Interviewer: How does an antibody grip a surface where acidic side chains lie close to exposed hydrophobic ones? That is the problem at this site on rat urinary protein 3.

The target sequence: LQCFRCISFDSTGFCYVGRHICQTYPDEICAWVVVTTRDGKFVYGNQSCAECNATTVEHGSLIVSTNCCSATPFCNMVHR

The starting Fv, numbered sequentially along each chain: VH: QITLKESGPTLVKPTQTLTLTCTFSGFSMTQPLMQVSWIRQPPGKALEWLASIEWNDDKDYNPSLKSRLTVTKDTSKNQVVLTMTNMDPVDTATYYCARTGRRSLRYWGQGTLVTVSS VL: DIQMTQSPSSLSTSVGDRVTITCRASQDIDYDLAWYQQKPGKAPKLLIYDAIVLKSGVASRFSGSGSGTDFTFTISSLQPEDVATYFCQQAYENPLTFGQGTKLEIK

Computed backbone of the complex, before any changes:
């Protein structure tokens, strides 16, 4: 499964660090992570090929949301 | 559930050949992109990668040790075998096998300590 | 061969503190960097691969960042069970090479 890979993307979904495509290793699917403040302000996000489980976790003053998909190649497109 | 376990002698005399077997479950070397690696760690020291073998039988060896190392697999037994010739006391270490994914060592065996002494 | 240089070599902090460990590669390794935790007498445990990706089952207080030659590993709030040695490994090319490790202790 091919996925987008991005070390860091901004609030518009533009990857400003490490833009690439990855091929999943067995046990991996497409993933993207969004980090926000507790009041919902965007901080950063990333995209990867990962062993992925959807979660939302509070971490200090930040909320870390992990999202997973596998239905189609590049399903971890972040938007816009 | 993915597991790996190292087996073989724990004491080897200098100049002897070491043979270690990695037995694993939860995956098969018939599956594309599967790779098993051997790593060692001398007591209190950094890890050193030794060799890797891929599902398609491609092999790679640490250049500093290549003349002493052989890695093979038996896909039907879920085993990978490392042979290291001409053992020396400096080769005393804990030896690990690991399932590798894109050169990261994702699942490790518990390790086996091999002592090389007279 | 690619040299991996870790800093610091040891660190002593308090429970709840933010911990930061750095790793520098002797050449550009893109994002091909892994972080491991090792407790005495145990096998290493992969925490992070591809610089930023948490291994399945790893607590979210662990994170990684960086690309190229400079990489950072962070524990956002140190827990008692995090006492261990941590080390980086470049996954860019063979031979795979490892940092010398950072011993983390609690004051």
């Amino acid at each position: 499964l091919q996925c987008f890979r991005c070390i860091s993307f901004d609030s518009t979904g533009f990857c400003y660090v490490g833009r690439h495509i990855c091929q999943t290793y067995p046990d991996e699917i497409c993933a993207w992570v969004v980090v926000t403040t507790r009041d919902g302000k965007f901080v950063y996000g990333n995209q990867s090929c990962a062993e992925c489980n959807a979660t939302t976790v509070e971490h200090g003053s930040l909320i870390v949301s992990t999202n997973c998909c596998s239905a189609t190649p590049f399903c971890n497109m972040v938007h816009r | 559930q993915i597991t790996l376990k190292e087996s073989g002698p724990t004491l080897v005399k200098p100049t002897q050949t070491l043979t270690l077997t990695c037995t694993f479950s939860g995956f098969s070397m018939t599956q594309p992109l599967m790779q098993v690696s051997w790593i060692r760690q001398p007591p209190g020291k950094a890890l050193e990668w030794l060799a890797s073998i891929e599902w398609n039988d491609d092999k790679d060896y640490n250049p500093s040790l290549k003349s002493r190392l052989t890695v093979t697999k038996d896909t039907s037994k879920n085993q990978v075998v490392l042979t290291m010739t001409n053992m020396d006391p400096v080769d005393t270490a804990t030896y690990y096998c690991a399932r590798t994914g894109r050169r990261s060592l994702r699942y490790w065996g518990q390790g086996t300590l091999v002592t090389v002494s007279s | 061969d690619i040299q991996m240089t870790q800093s610091p070599s040891s660190l002593s902090t308090s429970v709840g503190d933010r911990v930061t460990i750095t790793c520098r590669a002797s050449q550009d390794i893109d994002y091909d960097l892994a972080w491991y935790q090792q407790k005495p007498g145990k096998a290493p445990k992969l925490l992070i691969y591809d610089a930023i990706v948490l291994k399945s089952g790893v607590a979210s207080r662990f994170s990684g960042s960086g690309s190229g030659t400079d990489f950072t590993f962070t524990i956002s709030s140190l827990q008692p069970e995090d006492v261990a040695t941590y080390f980086c490994q470049q996954a860019y090319e063979n031979p795979l090479t490892f940092g010398q490790g950072t011993k983390l202790e609690i004051k």

Designer: Every gain, loss or tie in binding here is computed rather than measured, as are the structures. At the start, basic antibody residues meet target D27, E28 and E51, while hydrophobic ones cover target I7, Y25, P26 and A50. Each trial is compared with the parent, the best design so far.

Interviewer: Take light N94L, in CDR-L3. The asparagine makes no consistent target contact.

Designer: It probably underperforms in silico, so the parent stays. The leucine cannot be placed reliably, and the contacts offer no explanation.

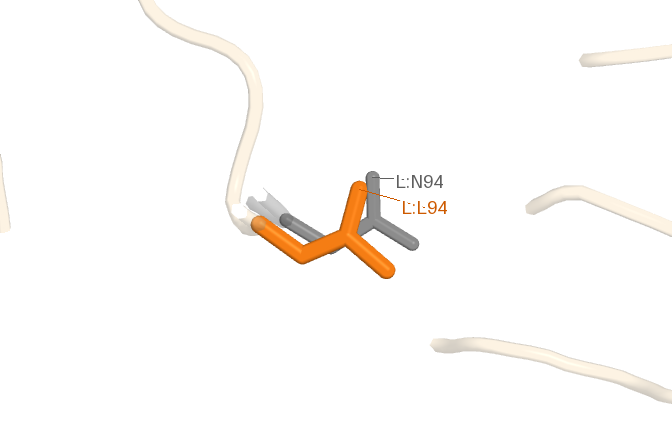
Light N94L, with no target residue near enough to draw; close-ups show old side chains gray, new ones orange and target residues blue. Only one of the repeated predictions is pictured each time, with dashes for its possible hydrogen bonds; the description keeps to bonds found in a majority of the models.

Interviewer: Heavy R99, in CDR-H3, forms a salt bridge with target D27. What about R99Y?

Designer: Predicted affinity decreases. The resulting geometry is uncertain, but a neutral tyrosine cannot replace that charge pairing, which is the likely cost.

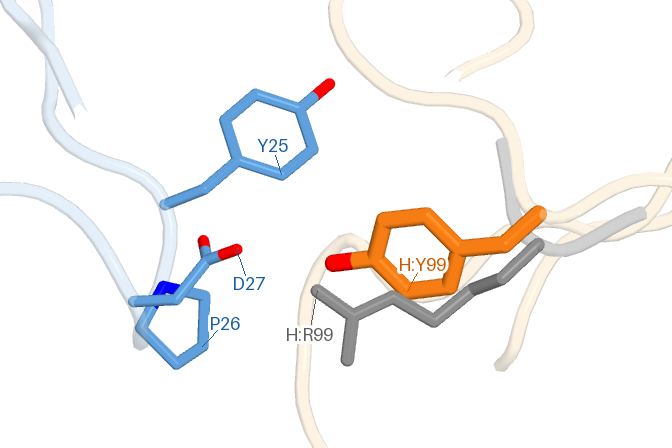
Heavy R99Y with target Y25, P26 and D27.

Interviewer: Light I52, in CDR-L2, rests against target I7 and N46. How does I52H fare?

Designer: It is predicted to weaken binding, and yields no dependable structure. A flat, polar ring presumably suits target I7 less well than an aliphatic side chain.

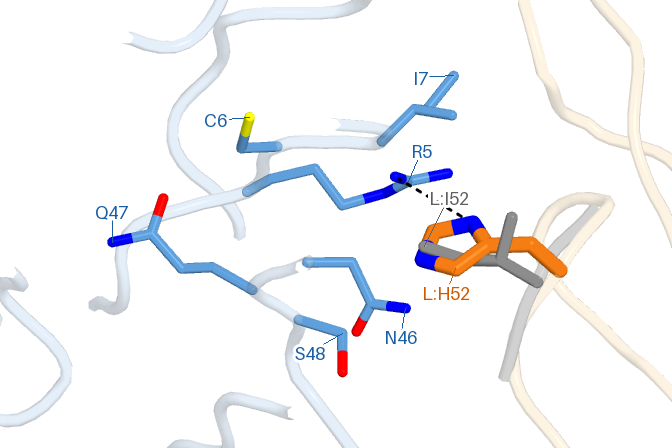
Light I52H with target residues including I7 and N46.

Interviewer: Its neighbour, light V53, lies against target A50. And V53I?

Designer: That is predicted to be damaging. The arrangement is unresolved, though there may be too little room for an extra carbon.

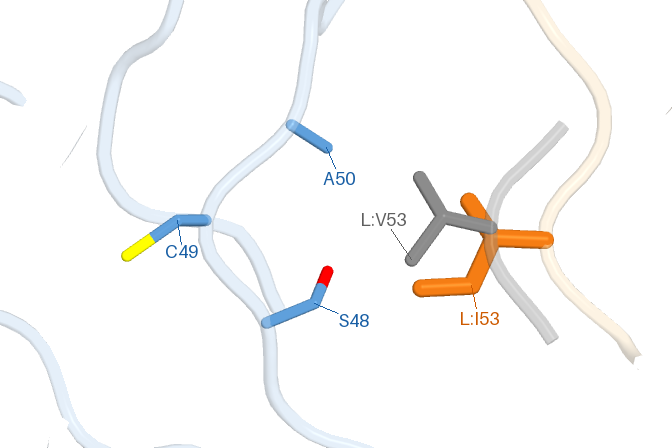
Light V53I with target S48, C49 and A50.

Interviewer: What about light V53K, at the same contact?

Designer: It also underperforms in silico, again without a trustworthy model. A long, charged side chain is plausibly a poor match for a small nonpolar contact. Valine stays.

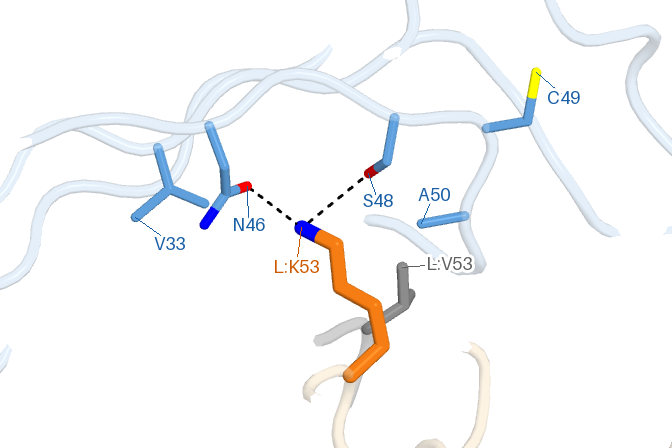
Light V53K with target residues including S48, C49 and A50.

Interviewer: Light A51, also in CDR-L2, has no stable contact with the target. What does A51L do?

Designer: Predicted affinity increases greatly, and this becomes the parent. Leucine reaches target I7, while light Y31 trades its contact with target R5 for V17. The longer side chain probably fills out a hydrophobic cluster around I7.

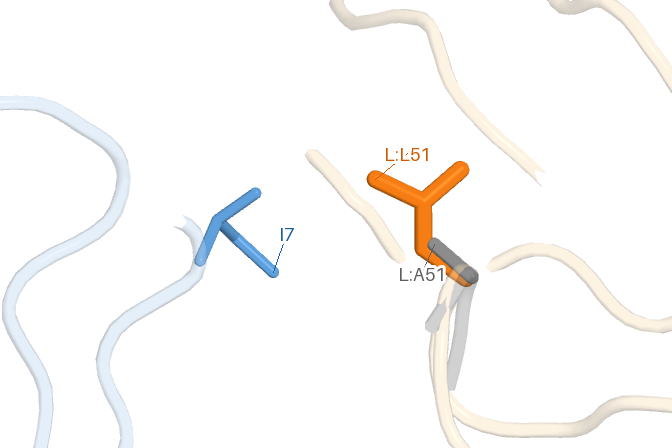
Light A51L with target I7.

Interviewer: Consider heavy M34Y with light Y31L/L51Y. Heavy M34, in CDR-H1, touches target P26; light Y31, in CDR-L1, covers target I7, V17 and G18; light L51 meets I7.

Designer: The combination is predicted to weaken binding severely and is dropped. No clear binding geometry emerges. Reshaping these contacts together may spoil the fit, but no single change can be blamed.

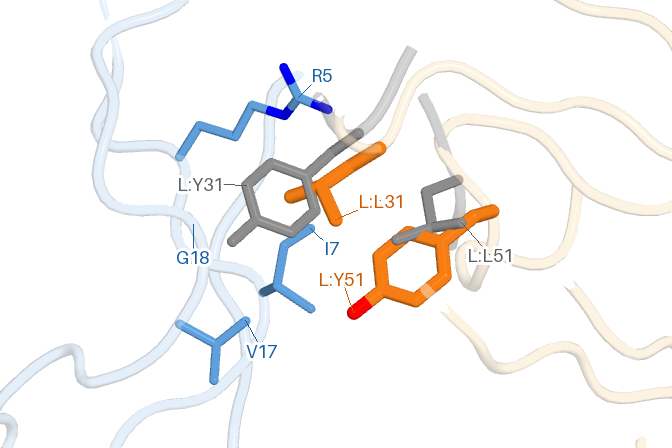
Light Y31L/L51Y with target R5, I7, V17 and G18.

Interviewer: Heavy R102, in CDR-H3, hydrogen-bonds to the backbone of target Q23 and pairs with E28. What happens with R102V?

Designer: Predicted affinity decreases sharply. Valine's placement is uncertain, but its side chain can supply neither interaction, which likely explains the loss.

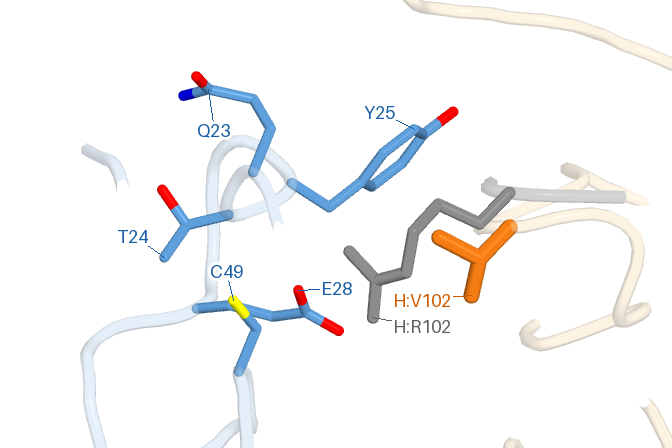
Heavy R102V with target residues including Q23 and E28.

Interviewer: And light Y31T alone, replacing the ring over target I7, V17 and G18?

Designer: It underperforms in silico, so tyrosine stays. Threonine keeps I7 and hydrogen-bonds to target R5, and light D30 gains a hydrogen bond to target H20. However, the V17 and G18 contacts disappear, as does the bridge from heavy R99 to target D27. The new polar contacts apparently fail to repay such losses.

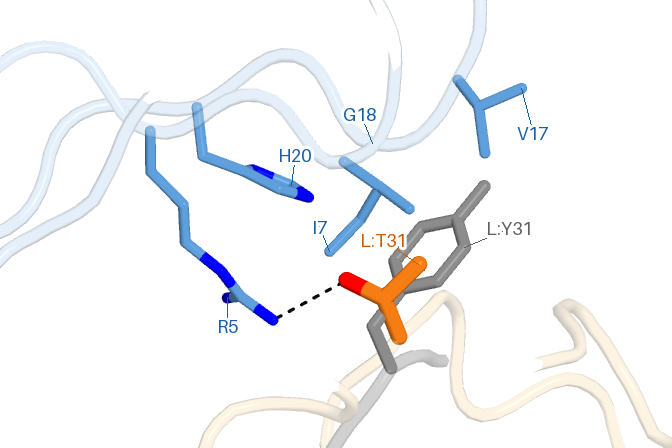
Light Y31T with target R5, I7, V17, G18 and H20.

Interviewer: Heavy M34 sits against target P26. How about M34I?

Designer: It is predicted to be slightly advantageous and is carried forward. Isoleucine keeps the P26 contact, while heavy L33 loses target Y25 and light S60 loses a hydrogen bond to target H59. Those contacts don't explain the small gain.

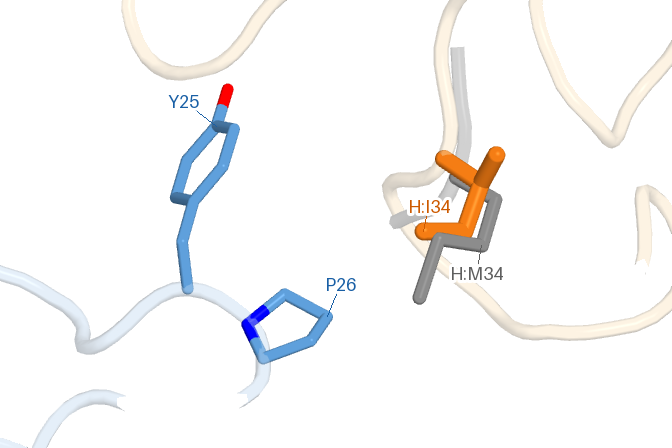
Heavy M34I with target Y25 and P26.

Interviewer: What of light L33I/V53T/Y92R? Of the old residues, only V53 consistently touches the target, at A50.

Designer: Together they are predicted to be damaging, and the parent stands. Threonine only grazes target S48, C49 and A50, and the other two remain out of steady contact, although heavy R102 gains a hydrogen bond to the target C49 backbone. Looser packing at A50 may contribute, but the trial doesn't isolate it.

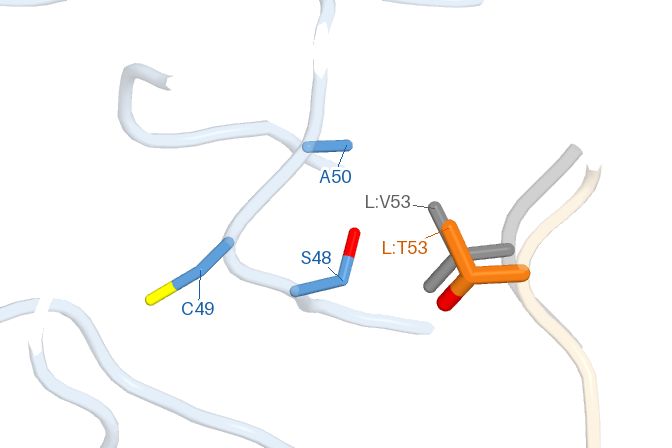
Light V53T with target S48, C49 and A50.

Interviewer: Heavy Q31T/Q35E/V36I alters CDR-H1 residues with no lasting target contact. What follows?

Designer: This set is predicted to strengthen binding and joins the parent. Heavy T31 brushes target P26, heavy E35 brushes target Y25, and heavy I36 makes no regular contact. The loop may be better supported, but such faint contacts don't establish a cause or single out one change.

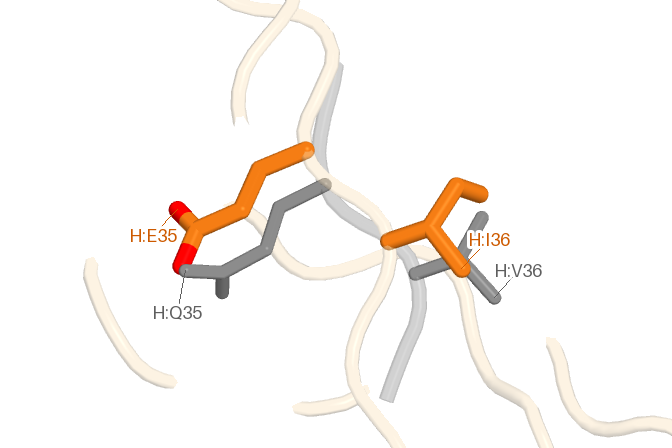
Heavy Q35E/V36I, with no target residue near enough to draw.

Interviewer: Light L54, in CDR-L2, also lacks a steady target contact. And L54Y?

Designer: It is predicted to be tolerated, with no clear gain, so leucine stays. Tyrosine doesn't engage the target either. The heavy chain gains contacts with target P26 while the light chain loses some with I7 and E51, perhaps cancelling out.

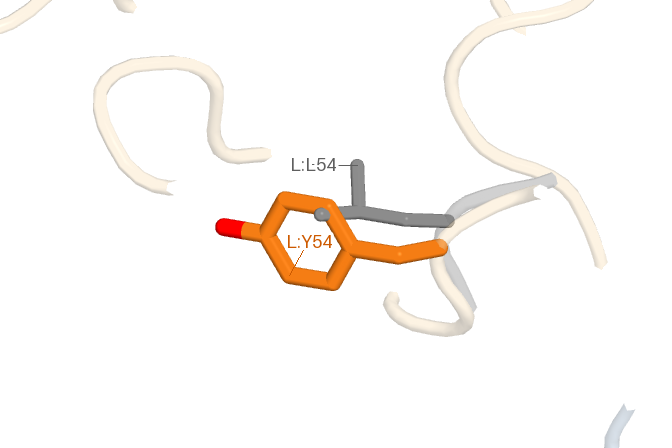
Light L54Y, with no target residue near enough to draw.

Interviewer: Heavy I34 touches target P26. What does restoring methionine, I34M, do in this parent?

Designer: Predicted affinity is essentially unchanged, and isoleucine stays. Methionine also touches P26, now joined by heavy L33. Either side chain seems adequate, so isoleucine's earlier edge deserves little weight.

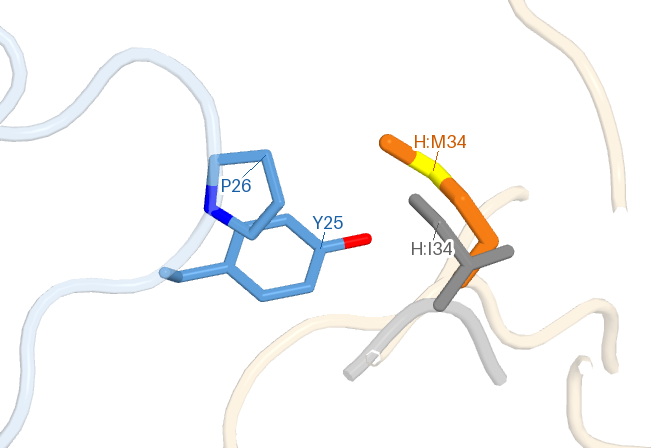
Heavy I34M with target Y25 and P26.

Interviewer: Which design ranks highest overall?

Designer: The one carrying light A51L and heavy Q31T/M34I/Q35E/V36I. It far outperforms the start in silico, and its interface is modelled with confidence.

Its sequence: VH: QITLKESGPTLVKPTQTLTLTCTFSGFSMTTPLIEISWIRQPPGKALEWLASIEWNDDKDYNPSLKSRLTVTKDTSKNQVVLTMTNMDPVDTATYYCARTGRRSLRYWGQGTLVTVSS VL: DIQMTQSPSSLSTSVGDRVTITCRASQDIDYDLAWYQQKPGKAPKLLIYDLIVLKSGVASRFSGSGSGTDFTFTISSLQPEDVATYFCQQAYENPLTFGQGTKLEIK

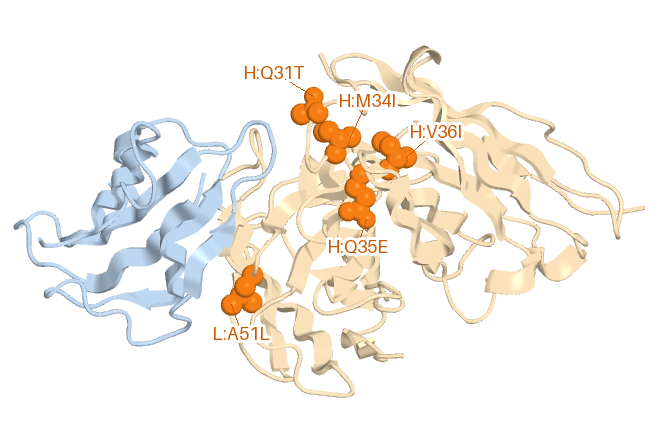
The final complex, with the target pale blue, the binder pale orange and side chains differing from the start as orange spheres.

Interviewer: So what does this target want from a binder?

Designer: The predictions favor positive charge facing its acidic loops: heavy R99 at target D27, heavy R102 and R106 at E28, and light K55 at E51. Light Y49 and heavy Y107 add hydrogen bonds to target E28 and E51, respectively.

They also favor hydrophobic cover around target I7, from light L51, I52 and the broad ring of Y31, with leucine at light 51 giving the largest predicted gain. Target A50 is best served by a compact valine at light 53, and target P26 accepts isoleucine or methionine at heavy 34. Heavy T31, E35 and I36 are supported only as a set.

The predictions argue against removing the charge at heavy 99 or 102, putting histidine at light 52, enlarging light 53, or trading the ring at light 31 for a small polar side chain.